# Designing an antibody Fv against Bifidobacterium serine O-acetyltransferase

Target sequence: MQRKMCSEIGFNVFGKGLIIWHGQRIITNGEARVGDYCSISSGVVIGHGNGGAPHIGNNVEMTINSTIIGDVSIADNVRIGANALVVKDIIEPNTTWGGVPAKKISDHGTVENPVVA

Starting heavy (HC) and light (LC) chains, each numbered sequentially: VH: EVQLQESGPSLVKPSQTLSLTCSVTGDSDTDYPYSWIRKFPGNKLEYMGYILEDGSTHYHPSLKSRISITRDTSKNQYYLQLNSVTTEDTATYYCARSSLKYWGQGTSVTVSS VL: DIVLTQSPATLSVTPGDSVSLSCRASQSVQFHLHWYQQKSHESPRLLIKYVDIRASGIPSRFSGSGSGTDFTLSINSVETEDFGMYFCQQSRSQSYTFGGGTKLEIK

Predicted starting complex, target first:
Amino acid sequence: MQRKMCSEIGFNVFGKGLIIWHGQRIITNGEARVGDYCSISSGVVIGHGNGGAPHIGNNVEMTINSTIIGDVSIADNVRIGANALVVKDIIEPNTTWGGVPAKKISDHGTVENPVVA
Amino acid sequence: EVQLQESGPSLVKPSQTLSLTCSVTGDSDTDYPYSWIRKFPGNKLEYMGYILEDGSTHYHPSLKSRISITRDTSKNQYYLQLNSVTTEDTATYYCARSSLKYWGQGTSVTVSS
Amino acid sequence: DIVLTQSPATLSVTPGDSVSLSCRASQSVQFHLHWYQQKSHESPRLLIKYVDIRASGIPSRFSGSGSGTDFTLSINSVETEDFGMYFCQQSRSQSYTFGGGTKLEIK
């Protein structure tokens, strides 16, 4: 399945209840850890960088082509916007981040705007 | 290399306000959150709260009525104020960055008449 | 608050011994459990992040294991520089908490 989608998804990286909206071009590093009930879409990269791989909380939405690289921590209920590049810790939960490099763009995250399956 | 240094009075009288400064050198990027932690006699650590990149704060509920964390990004300095101190606030105070990888050296504060 | 209970409170060993330090959480912290070392008159030093990942520059004799509520820090062949306090810390909740510590001392 992953070869047909040009994806390298380490399912041991993710907790339970993962939602995959679109499965193409997803790459996850095996040292990353992601919590429960997260969602990902095509082009998402969770990659190793200087000093390690990301550690991501629960109920995090990683939208199309977003990239999370390196030894960073991401709090619960964060939304990472399309094409965003996250290279620093996000310690405030339930916020939305976007841009290159990613900056906070909203005090509302996945609690207020939940992913709908 | 980033370095954090706490400074402030070593002795404060009960009922006064404790004011401490965390000075950050070796990195001019101010786009990081900072935390204050204290270590009581007897080696107990307490996380006090943090200030985010945008200036917003989060405080431990037990301290919420007495604590204030502020910053001056032009000086790359972060400040702790703790009001109405008692002898139970005697501790070593540390600042730390982000997910607590970088810590200052600590500053010892005694609250005594 | 999530309470972290460390045991034993004190562990007396001879250099070369291998030891294990325990941290138990009052509720699940998933993988959000970290270990710090603090020697006398020094600030805490991050040893292990996220249960089992050594921080940069930490010797391979330190390792971590566990999940959920039960966690272990292991030190293979303790060296004289390893004596001091060891604390676990959770970052599962915004209100971070620390364990009460384990003192590793020379026998």

Every structure here, and every gain, loss or tie, is a computed estimate rather than a measurement.

## The LC loops

What does LC Q94L do to the starting design?

Prediction: Affinity rises, and the candidate becomes the running best. Both glutamine and leucine at this CDR-L3 position rest against target Pro93. Leucine probably suits the nonpolar proline ring better than a polar amide does.

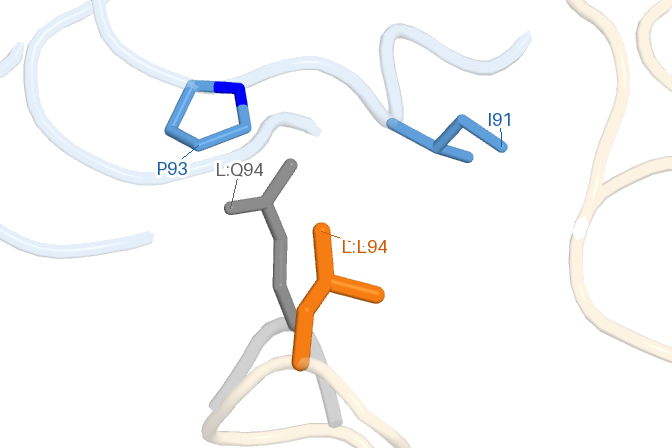
LC Q94L beside target Ile91 and Pro93, with the old side chain gray, the new one orange and target residues blue. Dashes in these pictures mark polar contacts in a single prediction; some don't hold up in repeat predictions, and the text doesn't count them.

Can lysine stand in for arginine, with LC R92K?

Prediction: The candidate scores below the running best and is dropped. Either CDR-L3 residue forms a salt bridge with target Asp76, so charge alone does not explain the difference. Arginine's broader guanidinium group may fit better, and LC Phe31 also shifts from target His55 toward Gly35.

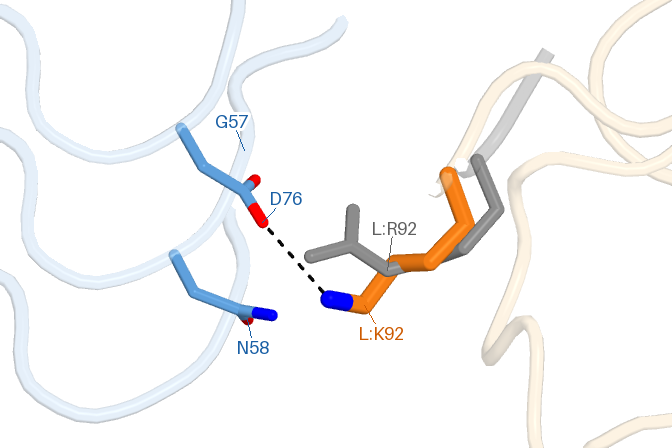
LC R92K with target Gly57, Asn58 and Asp76.

What follows from LC F31N in CDR-L1?

Prediction: The candidate roughly ties, so phenylalanine stays. Its ring lies against target Arg33, Val34 and His55, whereas asparagine only grazes His55. The bridge from LC Arg92 to target Asp76 also disappears, but one forms between HC Lys101 and target Asp71, so the changes may offset each other.

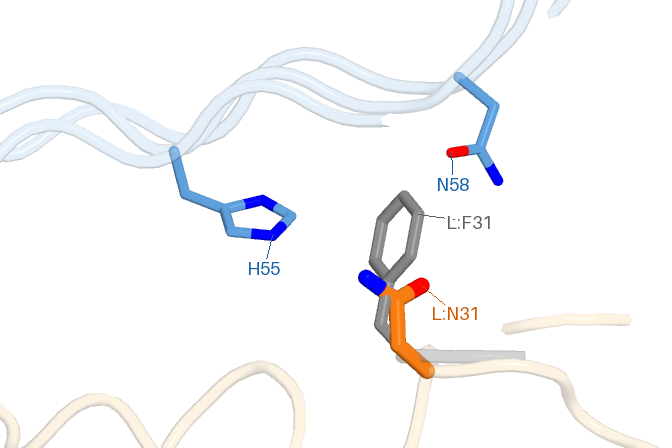
LC F31N near target His55 and Asn58, with the old binder overlaid on the new pose.

## CDR-H2 and CDR-L3

How does HC E53S fare?

Prediction: It scores above the running best and is carried forward. The CDR-H2 glutamate only brushes target Asp89 and Trp97, and serine makes no lasting contact. Removing a negative charge near Asp89 may help, as may a new hydrogen bond from HC Ser56 to target Lys104, although HC Asp31 loses its salt bridge to target Lys88.

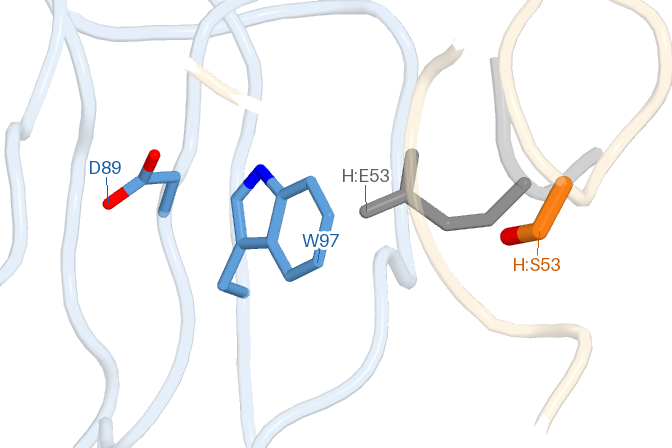
HC E53S with target Asp89 and Trp97.

What happens with an aromatic ring, LC L94F?

Prediction: Affinity falls sharply, and leucine is kept. Phenylalanine fails to hold leucine's contact with target Pro93, and the bond from HC Ser56 to target Lys104 is lost. Shape seems to matter here as well as hydrophobicity.

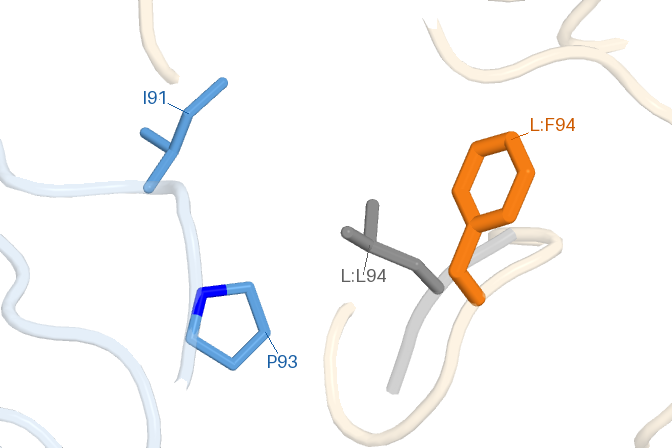
LC L94F with target Ile91 and Pro93.

What do HC L52G and LC Y96W do together?

Prediction: Affinity rises, and both mutations join the running best. In CDR-H2, glycine gives up leucine's packing against target Ile91 and Glu92. In CDR-L3, tryptophan settles against Ile91, which tyrosine hardly reaches. HC Tyr50 and Asp54 gain packing against target Glu92 and Lys104 respectively, and HC Asp31 regains its bridge to target Lys88. Removing bulk may let the loop sit closer, but this candidate cannot separate the two mutations.

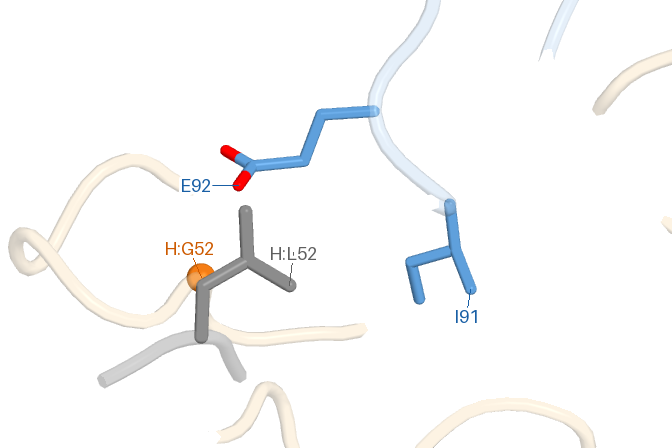
HC L52G with target Ile91 and Glu92.

## Around target Asn58, Asp76, Asp89 and Ile91

How does HC S98H combine with LC R92Q?

Prediction: The pair scores far below the running best, and neither is kept. Histidine in CDR-H3 retains serine's packing against target Asp89 and adds a hydrogen bond. Glutamine reduces the salt bridge with target Asp76 to a neutral hydrogen bond. Either the lost charge or histidine's bulk could be responsible.

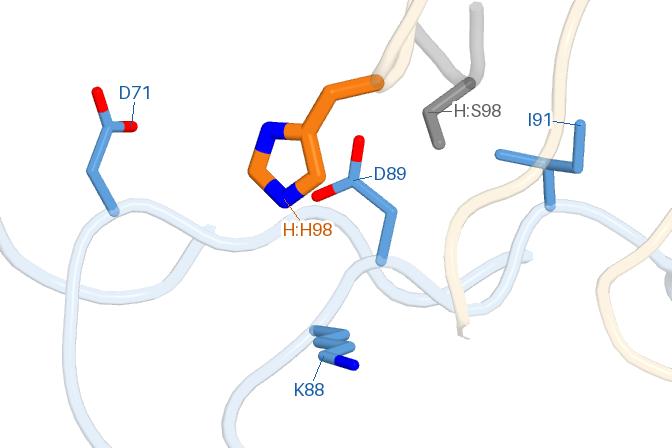
HC S98H with target Asp71, Lys88, Asp89 and Ile91.

What about a shorter side chain in CDR-L1, LC Q30S?

Prediction: Affinity falls, so glutamine remains. It hydrogen-bonds to target Asp36 and Asn58, while serine reaches only Asn58. New hydrogen bonds elsewhere apparently do not make up for the shorter reach and the loss of some packing.

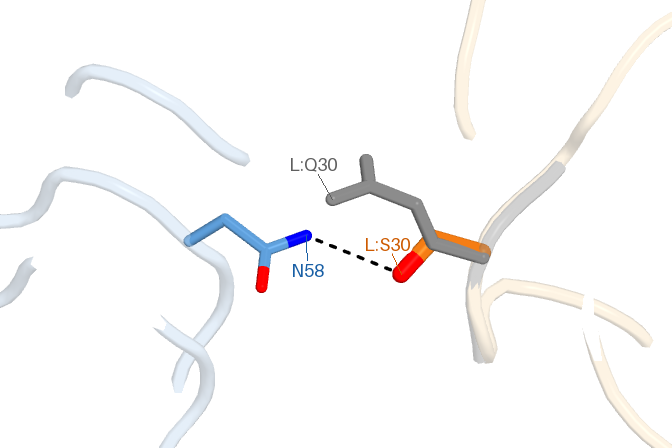
LC Q30S near target Asn58, with the old binder overlaid on the new pose.

What does the reversal LC W96Y show?

Prediction: Affinity is essentially unchanged, and the running best keeps tryptophan. Tyrosine again makes only marginal contact with target Ile91, at no clear cost. This suggests that HC L52G supplies most of the earlier pair's gain.

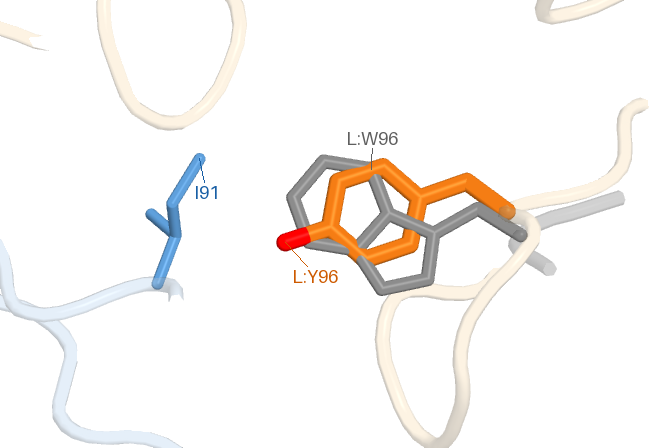
LC W96Y with target Ile91.

How does HC S98H fare alongside LC H32P?

Prediction: Affinity drops steeply, and both are discarded. This time HC His98 scarcely meets target Asp89. Proline removes the light contact of LC His32 with target Ile56 and Gly57, and neighbouring LC Phe31 loses its packing on target Val34 and His55. Proline may distort CDR-L1, though HC S98H, present in both of these paired losses, is also suspect.

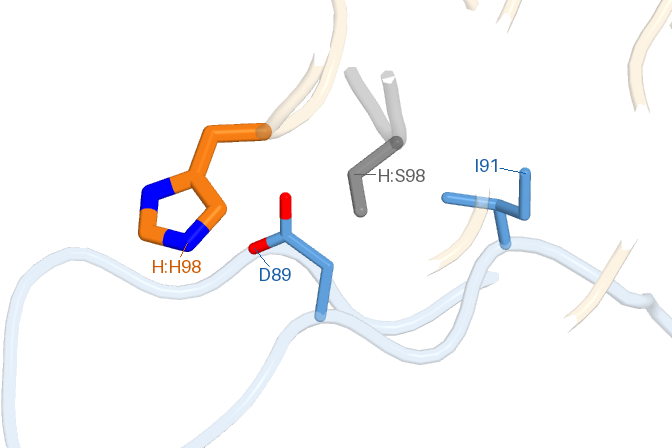
HC S98H with target Asp89 and Ile91.

What comes of HC G52L with LC R92S?

Prediction: The candidate lands far below the running best and is set aside. Leucine regains contact with target Ile91, but HC Tyr50 and Asp54 lose their packing against target Glu92 and Lys104, consistent with glycine letting them approach. Serine abandons target Asp76 altogether. Both mutations plausibly contribute.

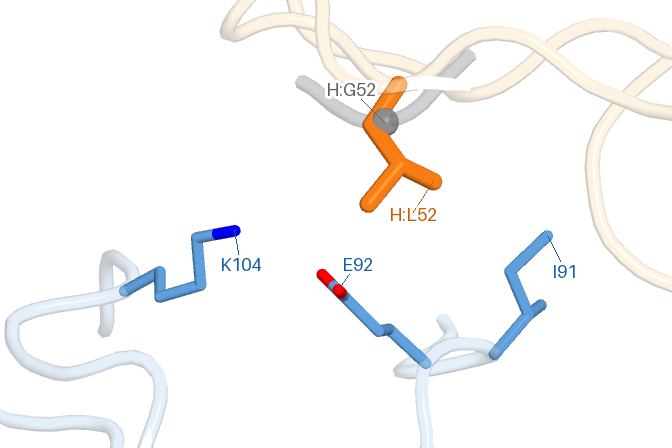
HC G52L with target Ile91, Glu92 and Lys104.

## Around target Arg33, His55, Asp76 and Lys88

What does a negative charge in CDR-L2, LC I53E, bring?

Prediction: The candidate scores level with the running best, which keeps isoleucine. That residue only skims target His55, while glutamate hydrogen-bonds to it and forms a salt bridge with target Arg33. The cost of stripping water from charged groups may cancel the benefit.

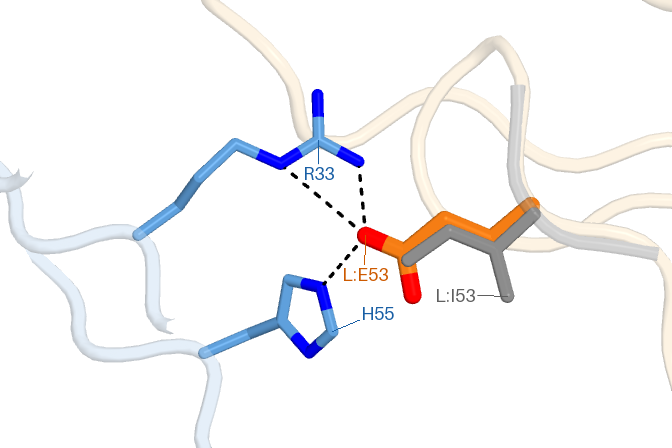
LC I53E with target Arg33 and His55.

What happens when LC R92N accompanies LC W96V?

Prediction: Affinity falls a long way, and neither is adopted. Asparagine trades the salt bridge for faint contact with target Asn58 and Asp76, and valine loses touch with target Ile91. Tyrosine's tolerance at LC 96 does not show that a much smaller residue is tolerated, so either mutation may matter.

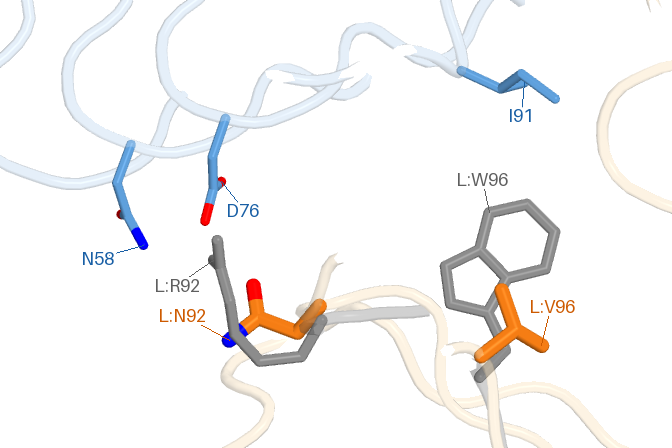
LC R92N and LC W96V with target Asn58, Asp76 and Ile91.

What is the effect of HC D31R plus LC L94M?

Prediction: The pair scores below the running best and is left behind. Arginine in CDR-H1 keeps the backbone hydrogen bond to target Lys88 but replaces the salt bridge with like charges in close proximity. It also packs against target Lys103 and bonds to the backbone of target Ala102. Methionine leaves target Pro93 and only grazes Ile91. Repulsion, lost packing or both could explain the decline.

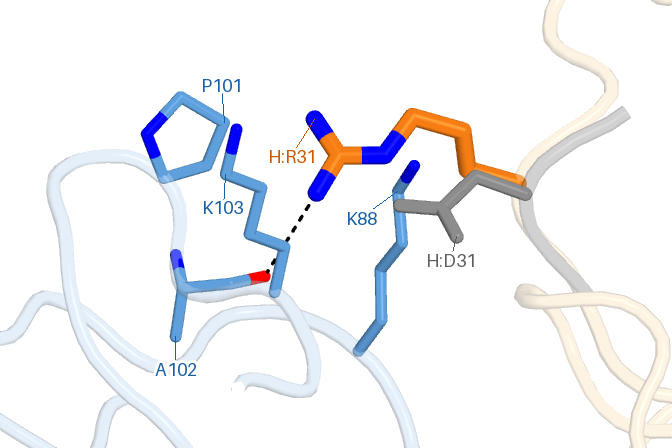
HC D31R with target Lys88, Pro101, Ala102 and Lys103.

And the conservative swap LC I53L?

Prediction: Affinity holds about steady, and isoleucine stays. Both side chains make only slight contact with target His55. Together with the glutamate result, this suggests a permissive position.

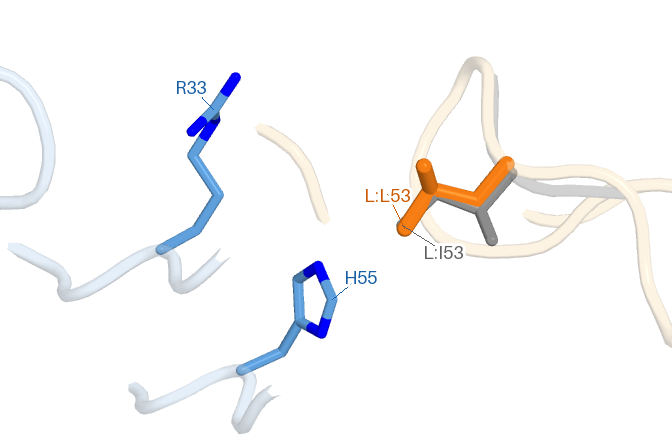
LC I53L with target Arg33 and His55.

## The whole interface

The overall best carries HC L52G, HC E53S, LC Q94L and LC Y96W. Its predicted affinity is far above that of the starting design, and its interface is modelled with confidence.

Final sequences: VH: EVQLQESGPSLVKPSQTLSLTCSVTGDSDTDYPYSWIRKFPGNKLEYMGYIGSDGSTHYHPSLKSRISITRDTSKNQYYLQLNSVTTEDTATYYCARSSLKYWGQGTSVTVSS VL: DIVLTQSPATLSVTPGDSVSLSCRASQSVQFHLHWYQQKSHESPRLLIKYVDIRASGIPSRFSGSGSGTDFTLSINSVETEDFGMYFCQQSRSLSWTFGGGTKLEIK

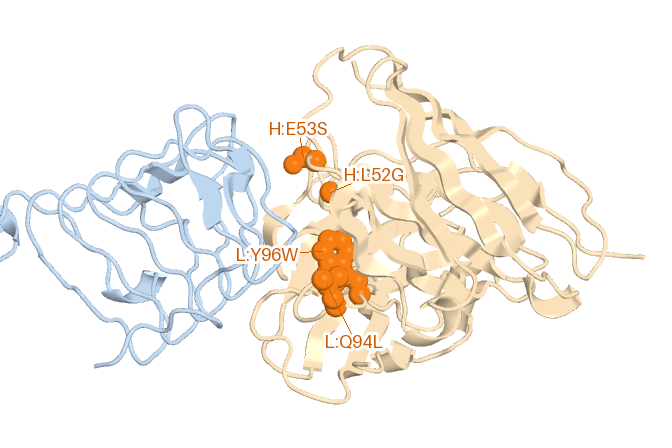
The final complex, with the target pale blue, the binder pale orange and side chains that differ from the start as orange spheres.

The predictions favor a compact nonpolar side chain, leucine, at LC 94 against target Pro93. Target Ile91 is met by HC Pro33, HC Tyr50 and an aromatic at LC 96, where tryptophan and tyrosine score alike. In CDR-H2 they favor small, uncharged residues, glycine at HC 52 and serine at HC 53, with HC Asp54 and Ser56 engaging target Lys104.

Among polar contacts, they favor arginine at LC 92 facing target Asp76: every replacement scores lower, though only lysine is tested alone. Glutamine at LC 30 has the reach to bond with both target Asp36 and Asn58. The best model also pairs HC Asp29 and Asp31 with target Lys88, HC Ser98 and Ser99 with target Asp89, and LC Lys49 and Asp52 with target Asp71 and Arg33 respectively. LC 31 and LC 53 appear more forgiving.

The predictions argue against phenylalanine at LC 94, lysine at LC 92 and serine at LC 30. Histidine at HC 98, arginine at HC 31, and proline, methionine or valine at LC 32, 94 or 96 respectively also deserve caution, although each is tested only alongside another mutation.